# Fitting a nanobody to a DUF4189 domain

How does a binder cover a greasy patch while also satisfying the charged side chains and exposed backbone around it? Nonpolar groups are readily buried, but polar groups that give up their water need new partners. That is the problem at this site on a DUF4189 domain-containing protein from Hyphomicrobiales, and our binder is a 122-residue nanobody (VHH). Every structure and outcome here, however plausible, is computed rather than measured.

Target sequence: MKLGFLMIILTLVENGQLSAAFVNTATLEECEQRAAVVRGILAKGEYPIEQMVCRAAEVEFEPFAHGMEQFAEKQTYLVSFDDRTATVEAVASCEAAKAKAGRFCATSTQKIVAESE

Starting nanobody: QVQLQESGGGLVQAGGSLRLSCAASGNLGIILSMGWYRQAPGKERELVAGIYARGSTEYADSVKGRFTISRDNAKNTVYLQMNSLKPEDTAVYYCAVRTLDINEDPVTSDYWGQGTQVTVSS

Predicted structure:
Amino acid sequence: MKLGFLMIILTLVENGQLSAAFVNTATLEECEQRAAVVRGILAKGEYPIEQMVCRAAEVEFEPFAHGMEQFAEKQTYLVSFDDRTATVEAVASCEAAKAKAGRFCATSTQKIVAESE
Amino acid sequence: QVQLQESGGGLVQAGGSLRLSCAASGNLGIILSMGWYRQAPGKERELVAGIYARGSTEYADSVKGRFTISRDNAKNTVYLQMNSLKPEDTAVYYCAVRTLDINEDPVTSDYWGQGTQVTVSS
Repeated sequence: MKLGFLMIILTLVENGQLSAAFVNTATLEECEQRAAVVRGILAKGEYPIEQMVCRAAEVEFEPFAHGMEQFAEKQTYLVSFDDRTATVEAVASCEAAKAKAGRFCATSTQKIVAESE
Repeated sequence: QVQLQESGGGLVQAGGSLRLSCAASGNLGIILSMGWYRQAPGKERELVAGIYARGSTEYADSVKGRFTISRDNAKNTVYLQMNSLKPEDTAVYYCAVRTLDINEDPVTSDYWGQGTQVTVSS
């Protein structure tokens, strides 16, 4: 069982779609400390943050980097939260996932890290 | 880590037009804003136009109505369309990008291009 924490940042982009950034942390405290700094920076500007939360999650992501290849491939994720946890599921498209209400659909250049086992 | 490639400068007669481009590459993090500054000989560098992540724009008073900033998010490229150019617009134009890195300690960084000369003759 592999349970870590994610800082999840959902950003509203053009045409009403969401973009996601993920940051892995080992503890909730580390996530919240980092999130507080990011919020302070973003409070000074016009940043289209829809959600920014820290949650326990069973997935890890590659480090955030806005890709520099001209064709950085984006992955589509369904993201849902409760008070303590988040679930992030890779899907083919937001349309394919419409059967479940209460989720955020977002794209990201980050990929889920393959488990080392 | 970040590189900015400017293009589109040159010599143009008053009343003419130019379009500047700036392509950003490297590890950009979250792009907070992109924009254009200019510096004429003997003057301080000044903001010409900026565009923010949400798409809002700002312009120096001296260029409002003549210049238009735009961005291609897929290419991380910002453009400056310059119309009705005047000799007073003669300057070196610099692309600037502000980013936020969130992977470790969050930090903002400003990156600058090397500049492209715009010369407007009467």

Numbering is sequential along each chain, with no antibody scheme, and all mutations are in the binder. Of its three binding loops, CDR1 starts against target F64, A65 and M68, and CDR2 meets target E46, Y47 and P48. CDR3 lies along the target helix bearing V38 and I41 and reaches over to F64. We compare each mutant with the reference, the best design so far.

## 1. N103Y

Problem: Does predicted binding survive N103Y intact?

Solution: No, it weakens. In CDR3, N103 rests on target P63 and F64, hydrogen-bonds to the F64 backbone, and bonds to target R34 through its own backbone. The mutant cannot be placed reliably, so we can only infer that a bulky ring substitutes poorly for the small amide.

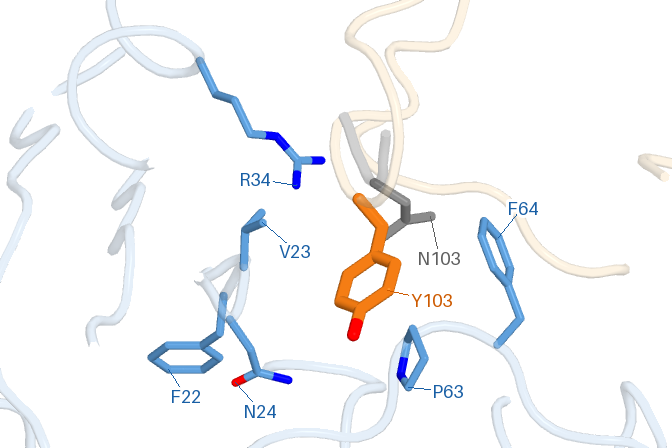
N103Y near target R34, P63 and F64, with the old side chain gray, the new one orange and target residues blue. Each close-up shows one of several predicted models, with close polar atoms joined by dashes; the text follows the consensus of the predictions, so the two can differ.

## 2. R54K/L100H

Problem: Is any binding benefit expected from R54K/L100H?

Solution: None. The pair is a predicted liability. In CDR2, R54 hydrogen-bonds to the backbone of target Y47 and touches P48, while L100 in CDR3 covers target I41 and L42. Lysine offers fewer hydrogen-bond donors and histidine brings polarity to a greasy patch, but without a trustworthy structure or separate mutants, neither can be blamed.

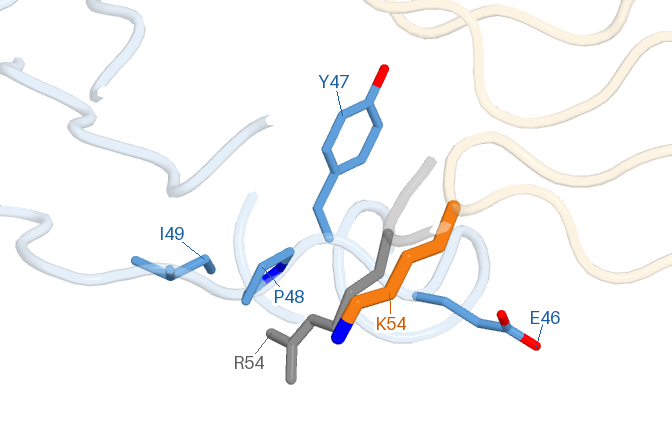
R54K beside target E46, Y47 and P48.

## 3. R54S

Problem: Does the R54S mutant enhance modelled binding to the target?

Solution: Yes, the prediction improves greatly. Binder position 54 gives up target Y47 and P48, and instead nestles against target E46 and hydrogen-bonds to it. We might expect arginine to suit a nearby glutamate, but it made no salt bridge there, and a short hydroxyl seems better placed. R54S enters the reference.

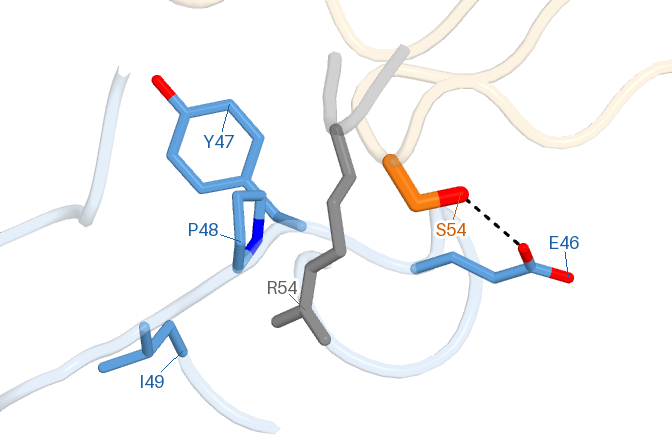
R54S beside target E46, Y47 and P48.

## 4. P106A

Problem: Does P106A give better predicted affinity than the reference has?

Solution: No, it is computed to be poorer. P106 in CDR3 spans V37 and V38 on the target helix, whereas alanine reaches only V37. The lost nonpolar contact probably matters, and the loop may also miss proline's rigidity.

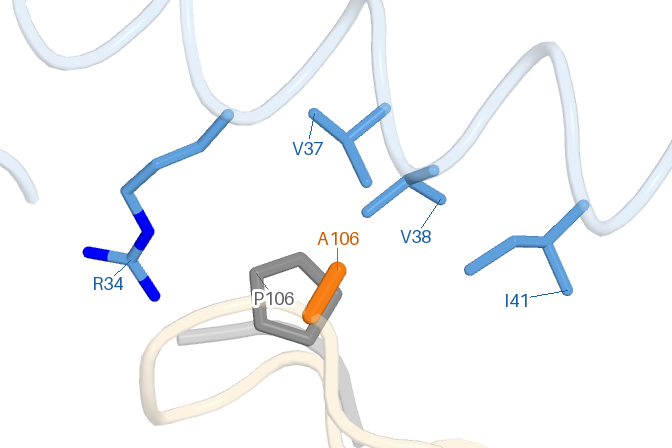
P106A with target R34, V37, V38 and I41.

## 5. S56Y/I102M

Problem: Does S56Y/I102M reduce the binder's computed affinity?

Solution: Yes, predicted affinity falls sharply. In CDR2, S56 hydrogen-bonds to target E46, which tyrosine merely grazes. In CDR3, methionine keeps the contacts of I102 with target V23, V38 and F64 and adds I9, while binder N27 gains target A65. Added contacts evidently guarantee nothing, although this mutant cannot tell us which mutation does the damage.

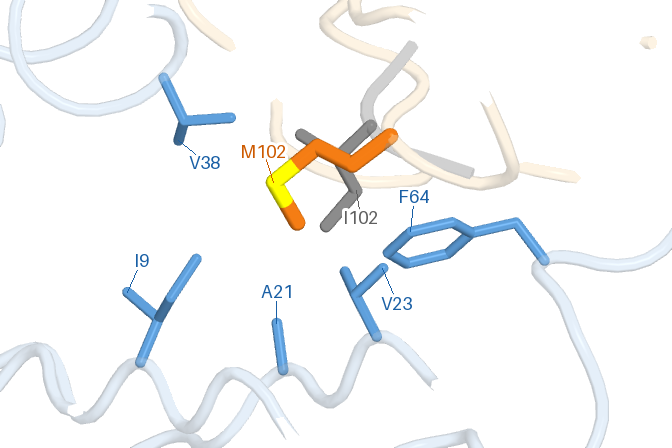
I102M among target I9, V23, V38 and F64.

## 6. G29H

Problem: Does modelled binding survive G29H intact?

Solution: Yes, and it is predicted to improve. G29 in CDR1 only brushes target F64 and H66, but H29 hydrogen-bonds to H66 through its own backbone. Binder N27 also gains contact with target A65 and a bond to the H66 backbone. Since the new bonds involve main chain, histidine may work by shaping the loop. The reference now carries G29H/R54S.

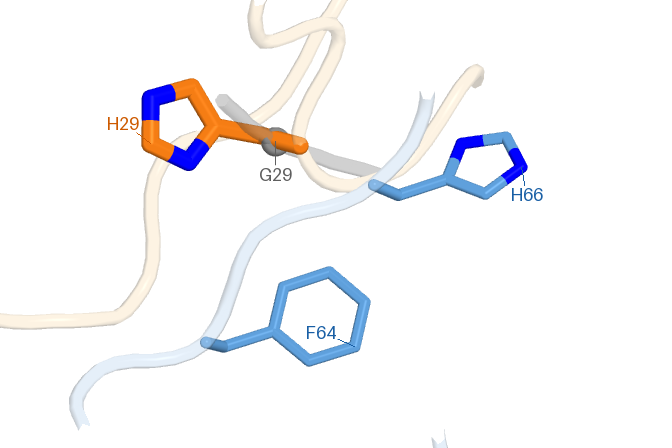
G29H near target F64 and H66.

## 7. S56K

Problem: Is there any predicted binding benefit from S56K?

Solution: No benefit and no harm are predicted, so the reference keeps serine. Lysine loses the hydrogen bond to target E46 and scarcely reaches it, despite their opposite charges. That bond seems dispensable here, which suggests its loss alone does not explain S56Y/I102M.

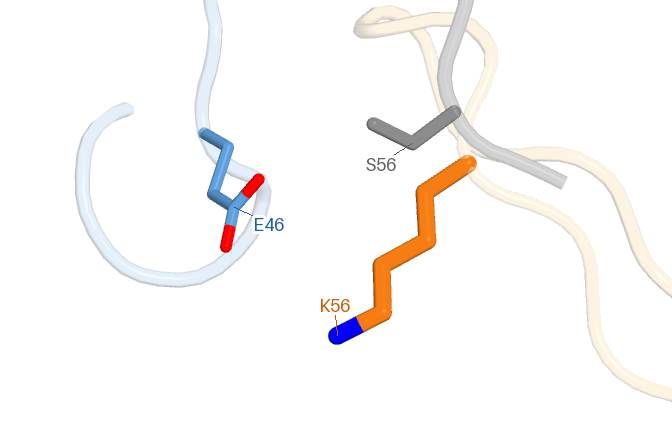
S56K near target E46.

## 8. L28F

Problem: Does the L28F mutant enhance computed binding?

Solution: No, it is predicted to reduce binding severely. L28 in CDR1 lies against target G67 and shares a backbone-to-backbone hydrogen bond with H66. No dependable arrangement emerges with phenylalanine. Perhaps the rigid ring cannot fit while the two backbones stay close.

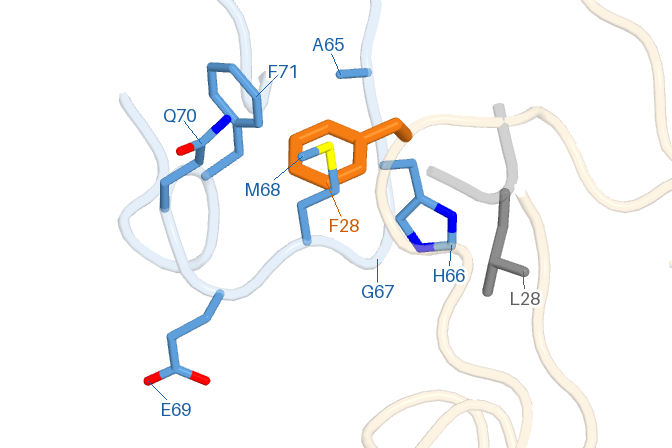
L28F laid onto the earlier design's pose, near target H66, G67 and M68.

## 9. L28R

Problem: Does L28R give better modelled affinity than the reference has?

Solution: No, predicted affinity is far poorer. Arginine leaves target H66 and G67 for A65. Binder N27 loses target A65 and M68, and binder H29 loses its bond to H66. A new contact between binder P106 and target R34 does not compensate. One side chain appears able to unsettle this whole stretch of CDR1.

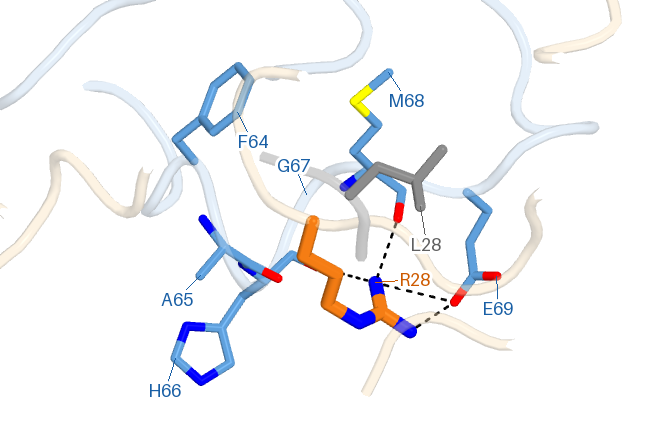
L28R near target A65, H66 and G67, with the old binder laid onto the new pose.

## 10. Y52I

Problem: Does Y52I reduce the binder's predicted affinity?

Solution: No, computed affinity seems steady. Y52 in CDR2 leans on target E46, and isoleucine does likewise while also touching G45. The aromatic ring apparently offers nothing special, and neither residue hydrogen-bonds to the target. The reference is unchanged.

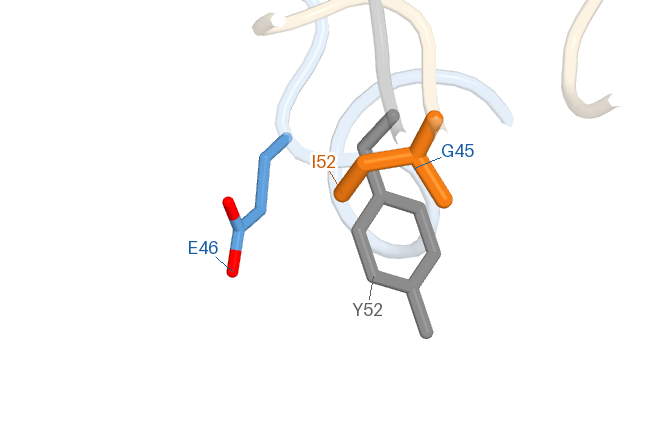
Y52I beside target G45 and E46.

## 11. Y52N/S56T

Problem: Does computed binding survive Y52N/S56T intact?

Solution: Yes, and the prediction improves. Where tyrosine simply touched target E46, binder N52 hydrogen-bonds to it and to the backbone of target G45. Binder T56 preserves serine's bond to E46. Asparagine's new bonds are a tempting explanation, but the mutations arrive together and share the credit. Both join G29H and R54S in the reference.

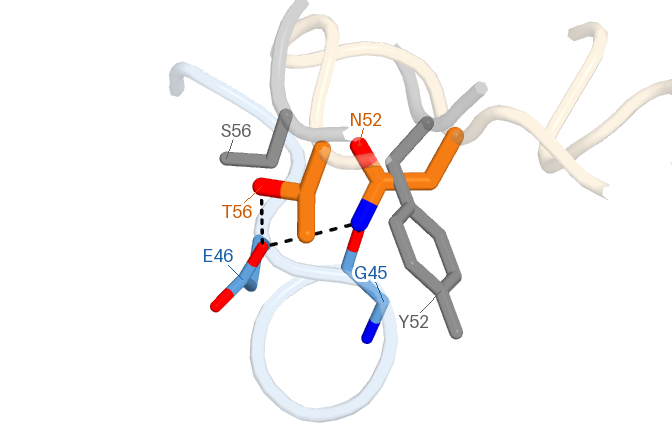
Y52N/S56T beside target G45 and E46.

## 12. L28I/N103D

Problem: Should we expect any binding benefit from L28I/N103D?

Solution: None. It is a modelled liability. Binder I28 gives up target H66 and G67 and only skims F64, A65 and M68. Binder N27, H29 and I31 also lose their hold on H66. Binder D103 keeps asparagine's contacts with target P63 and F64, but trades the R34 bond for one to the A65 backbone. Either loop could account for the decline.

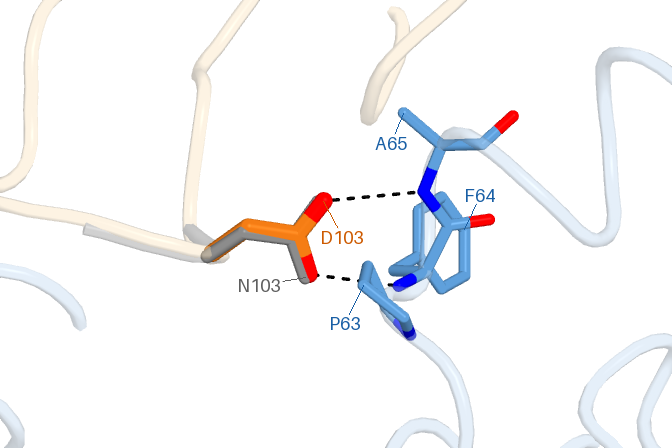
N103D with target P63, F64 and A65.

## 13. H29T

Problem: Does the H29T mutant enhance predicted binding?

Solution: No, modelled binding is greatly reduced. Threonine settles against target F64, and the backbone bond to H66 disappears. Binder N27 and L28 lose their bonds to H66 too, and binder I31 loses its contact there. Threonine branches close to the main chain and may favor a different loop shape.

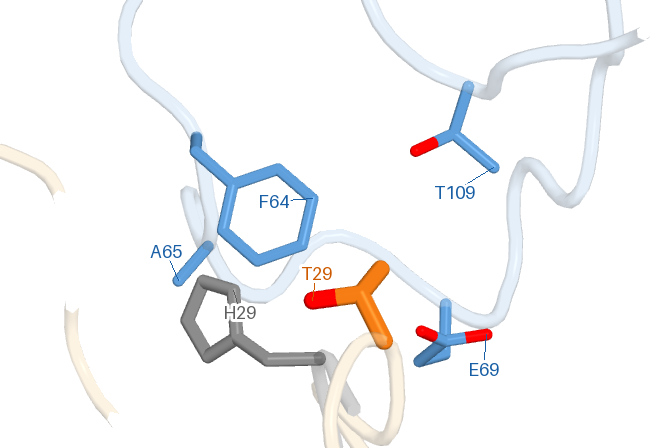
H29T near target F64 and A65, with the old binder laid onto the new pose.

## 14. L28S/L32F

Problem: Does L28S/L32F give better computed affinity than the reference has?

Solution: No, it is predicted to be much poorer. Both leucines belong to CDR1, with L28 meeting target H66 and G67, and L32 touching target I41. Serine removes nonpolar bulk and phenylalanine might crowd the helix, but the mutant's placement is too uncertain to show a cause.

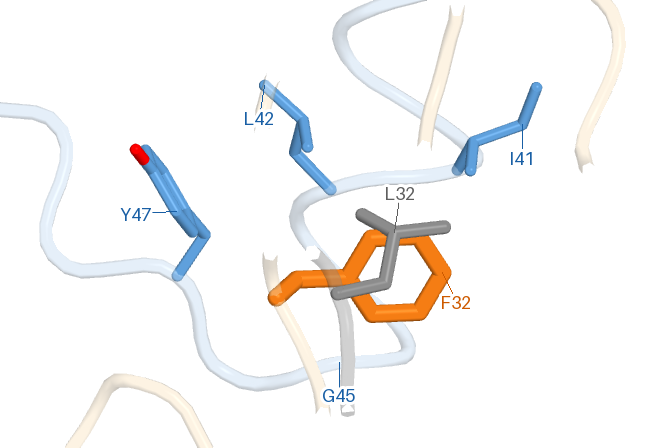
L32F near target I41, L42, G45 and Y47.

## 15. N103L

Problem: Does N103L reduce the binder's modelled affinity?

Solution: Yes, predicted affinity drops steeply, and no convincing complex is found. Leucine is close to asparagine in size and shape, but its side chain cannot hydrogen-bond to the backbone of target F64. This suggests that polarity matters here, beyond the question of bulk raised by tyrosine.

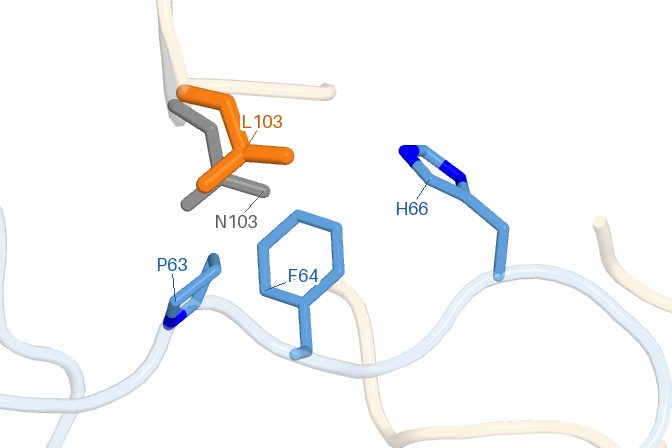
N103L near target P63, F64 and H66.

## 16. N103I

Problem: Is binding predicted to survive N103I intact?

Solution: No, computed binding weakens drastically, again without a reliable structure. Isoleucine could in principle cover target P63 and F64, but it also lacks the amide. The tyrosine, leucine and isoleucine mutants together point to a need for a compact hydrogen-bonding group.

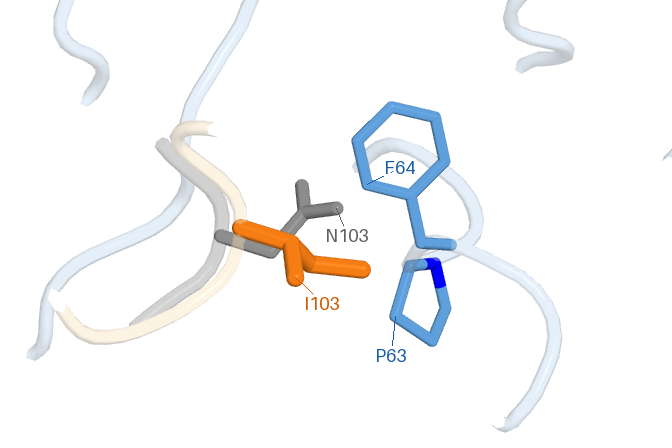
N103I near target P63 and F64.

## 17. I30Y

Problem: Does any computed binding benefit come from I30Y?

Solution: None. It is a predicted liability. I30 in CDR1 touches target Y47 and F64. Tyrosine keeps Y47 and reaches target I9, A21 and L42, but the binder shifts. Binder N27 and H29 gain contact with F64, while they and binder L28 lose their hydrogen bonds to target H66. The new packing apparently fails to repay that loss.

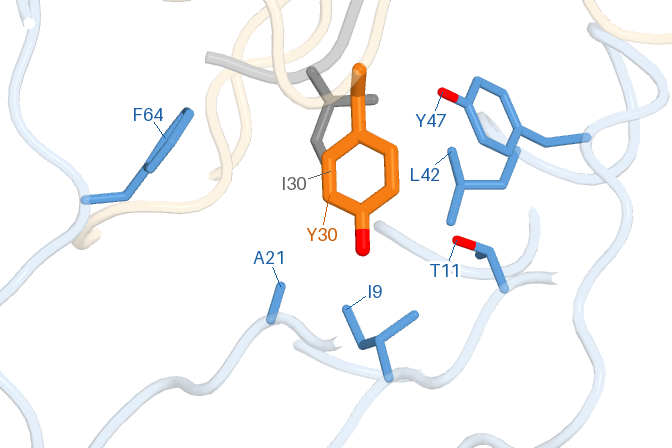
I30Y among target I9, A21, L42, Y47 and F64.

## 18. N52R

Problem: Does the N52R mutant enhance modelled binding?

Solution: No, it is predicted to reduce binding. Arginine forms a salt bridge with target E46, replacing asparagine's hydrogen bonds to E46 and the G45 backbone. A plausible reading is that the charge pair does not cover the cost of losing the backbone bond and immobilizing a long side chain.

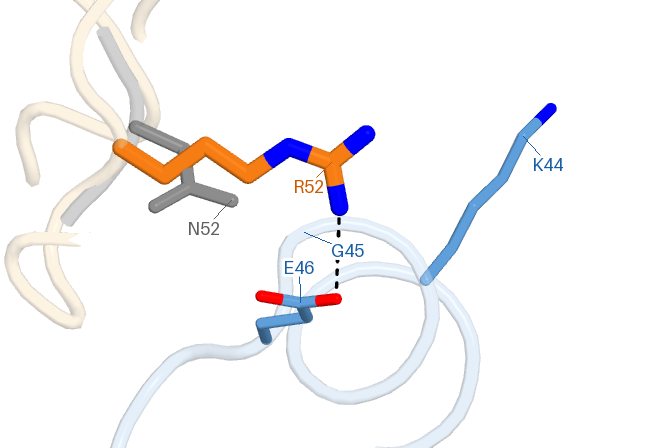
N52R beside target K44, G45 and E46.

## 19. I102Y

Problem: Does I102Y give better predicted affinity than the reference has?

Solution: No, computed affinity is far poorer. Binder I102 sits among the nonpolar side chains of target V23, V38 and F64. Tyrosine yields no credible placement, so the reason is an inference: its ring may be too large, and its hydroxyl costly to bury.

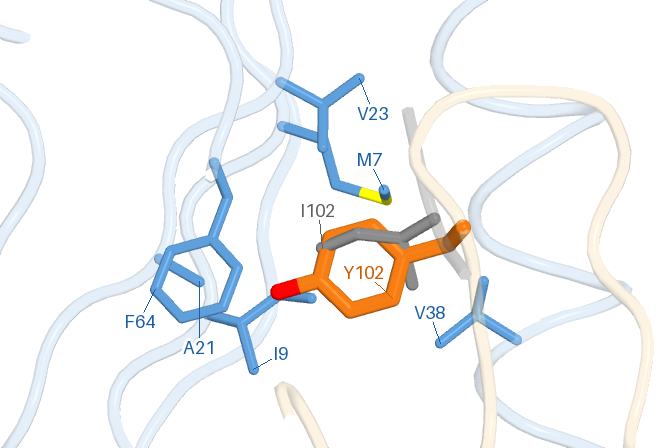
I102Y among target I9, V23, V38 and F64.

## The resulting design

The best design overall is mutant 11, which carries G29H/Y52N/R54S/S56T. It is predicted to bind far better than the starting nanobody, and its interface is modelled with confidence.

Final sequence: QVQLQESGGGLVQAGGSLRLSCAASGNLHIILSMGWYRQAPGKERELVAGINASGTTEYADSVKGRFTISRDNAKNTVYLQMNSLKPEDTAVYYCAVRTLDINEDPVTSDYWGQGTQVTVSS

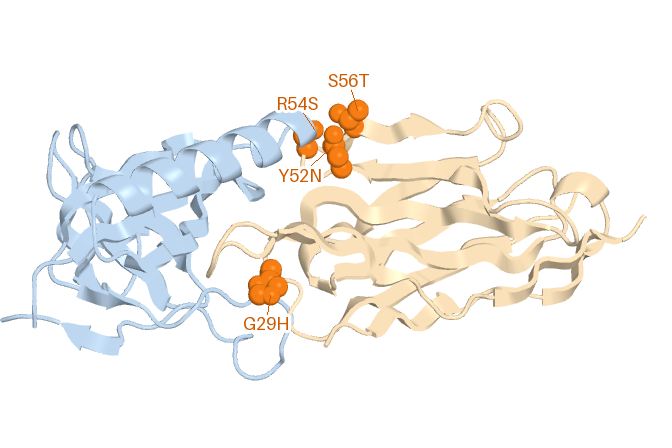
The whole final complex, with the target pale blue, the binder pale orange and side chains that differ from the start as orange spheres.

## What does this target want from a binder?

Around target G45 and E46, the predictions favor short, neutral hydrogen-bond donors in CDR2, namely N52, S54 and T56. The evidence is clearest for serine at 54, while position 56 is more forgiving. Adding a positive charge opposite the glutamate brings no predicted gain at 52 or 56.

Along the target loop around H66, they favor a CDR1 that preserves main-chain hydrogen bonding, with N27 followed by leucine at 28, histidine at 29 and isoleucine at 30. Mutants that lose these bonds fare worse even when they gain packing elsewhere.

Over the nonpolar patch, the favored design places aliphatic I102 against target V23, V38 and F64, and P106 against target V37 and V38. Binder L32, L100 and T108 cover target I41, though none is tested alone. Beside that patch, binder N103 supplies a small amide to the backbone of target F64. The predictions argue against nonpolar replacements for that amide, and against the large aromatic side chains tried at binder positions 28, 30, 102 and 103.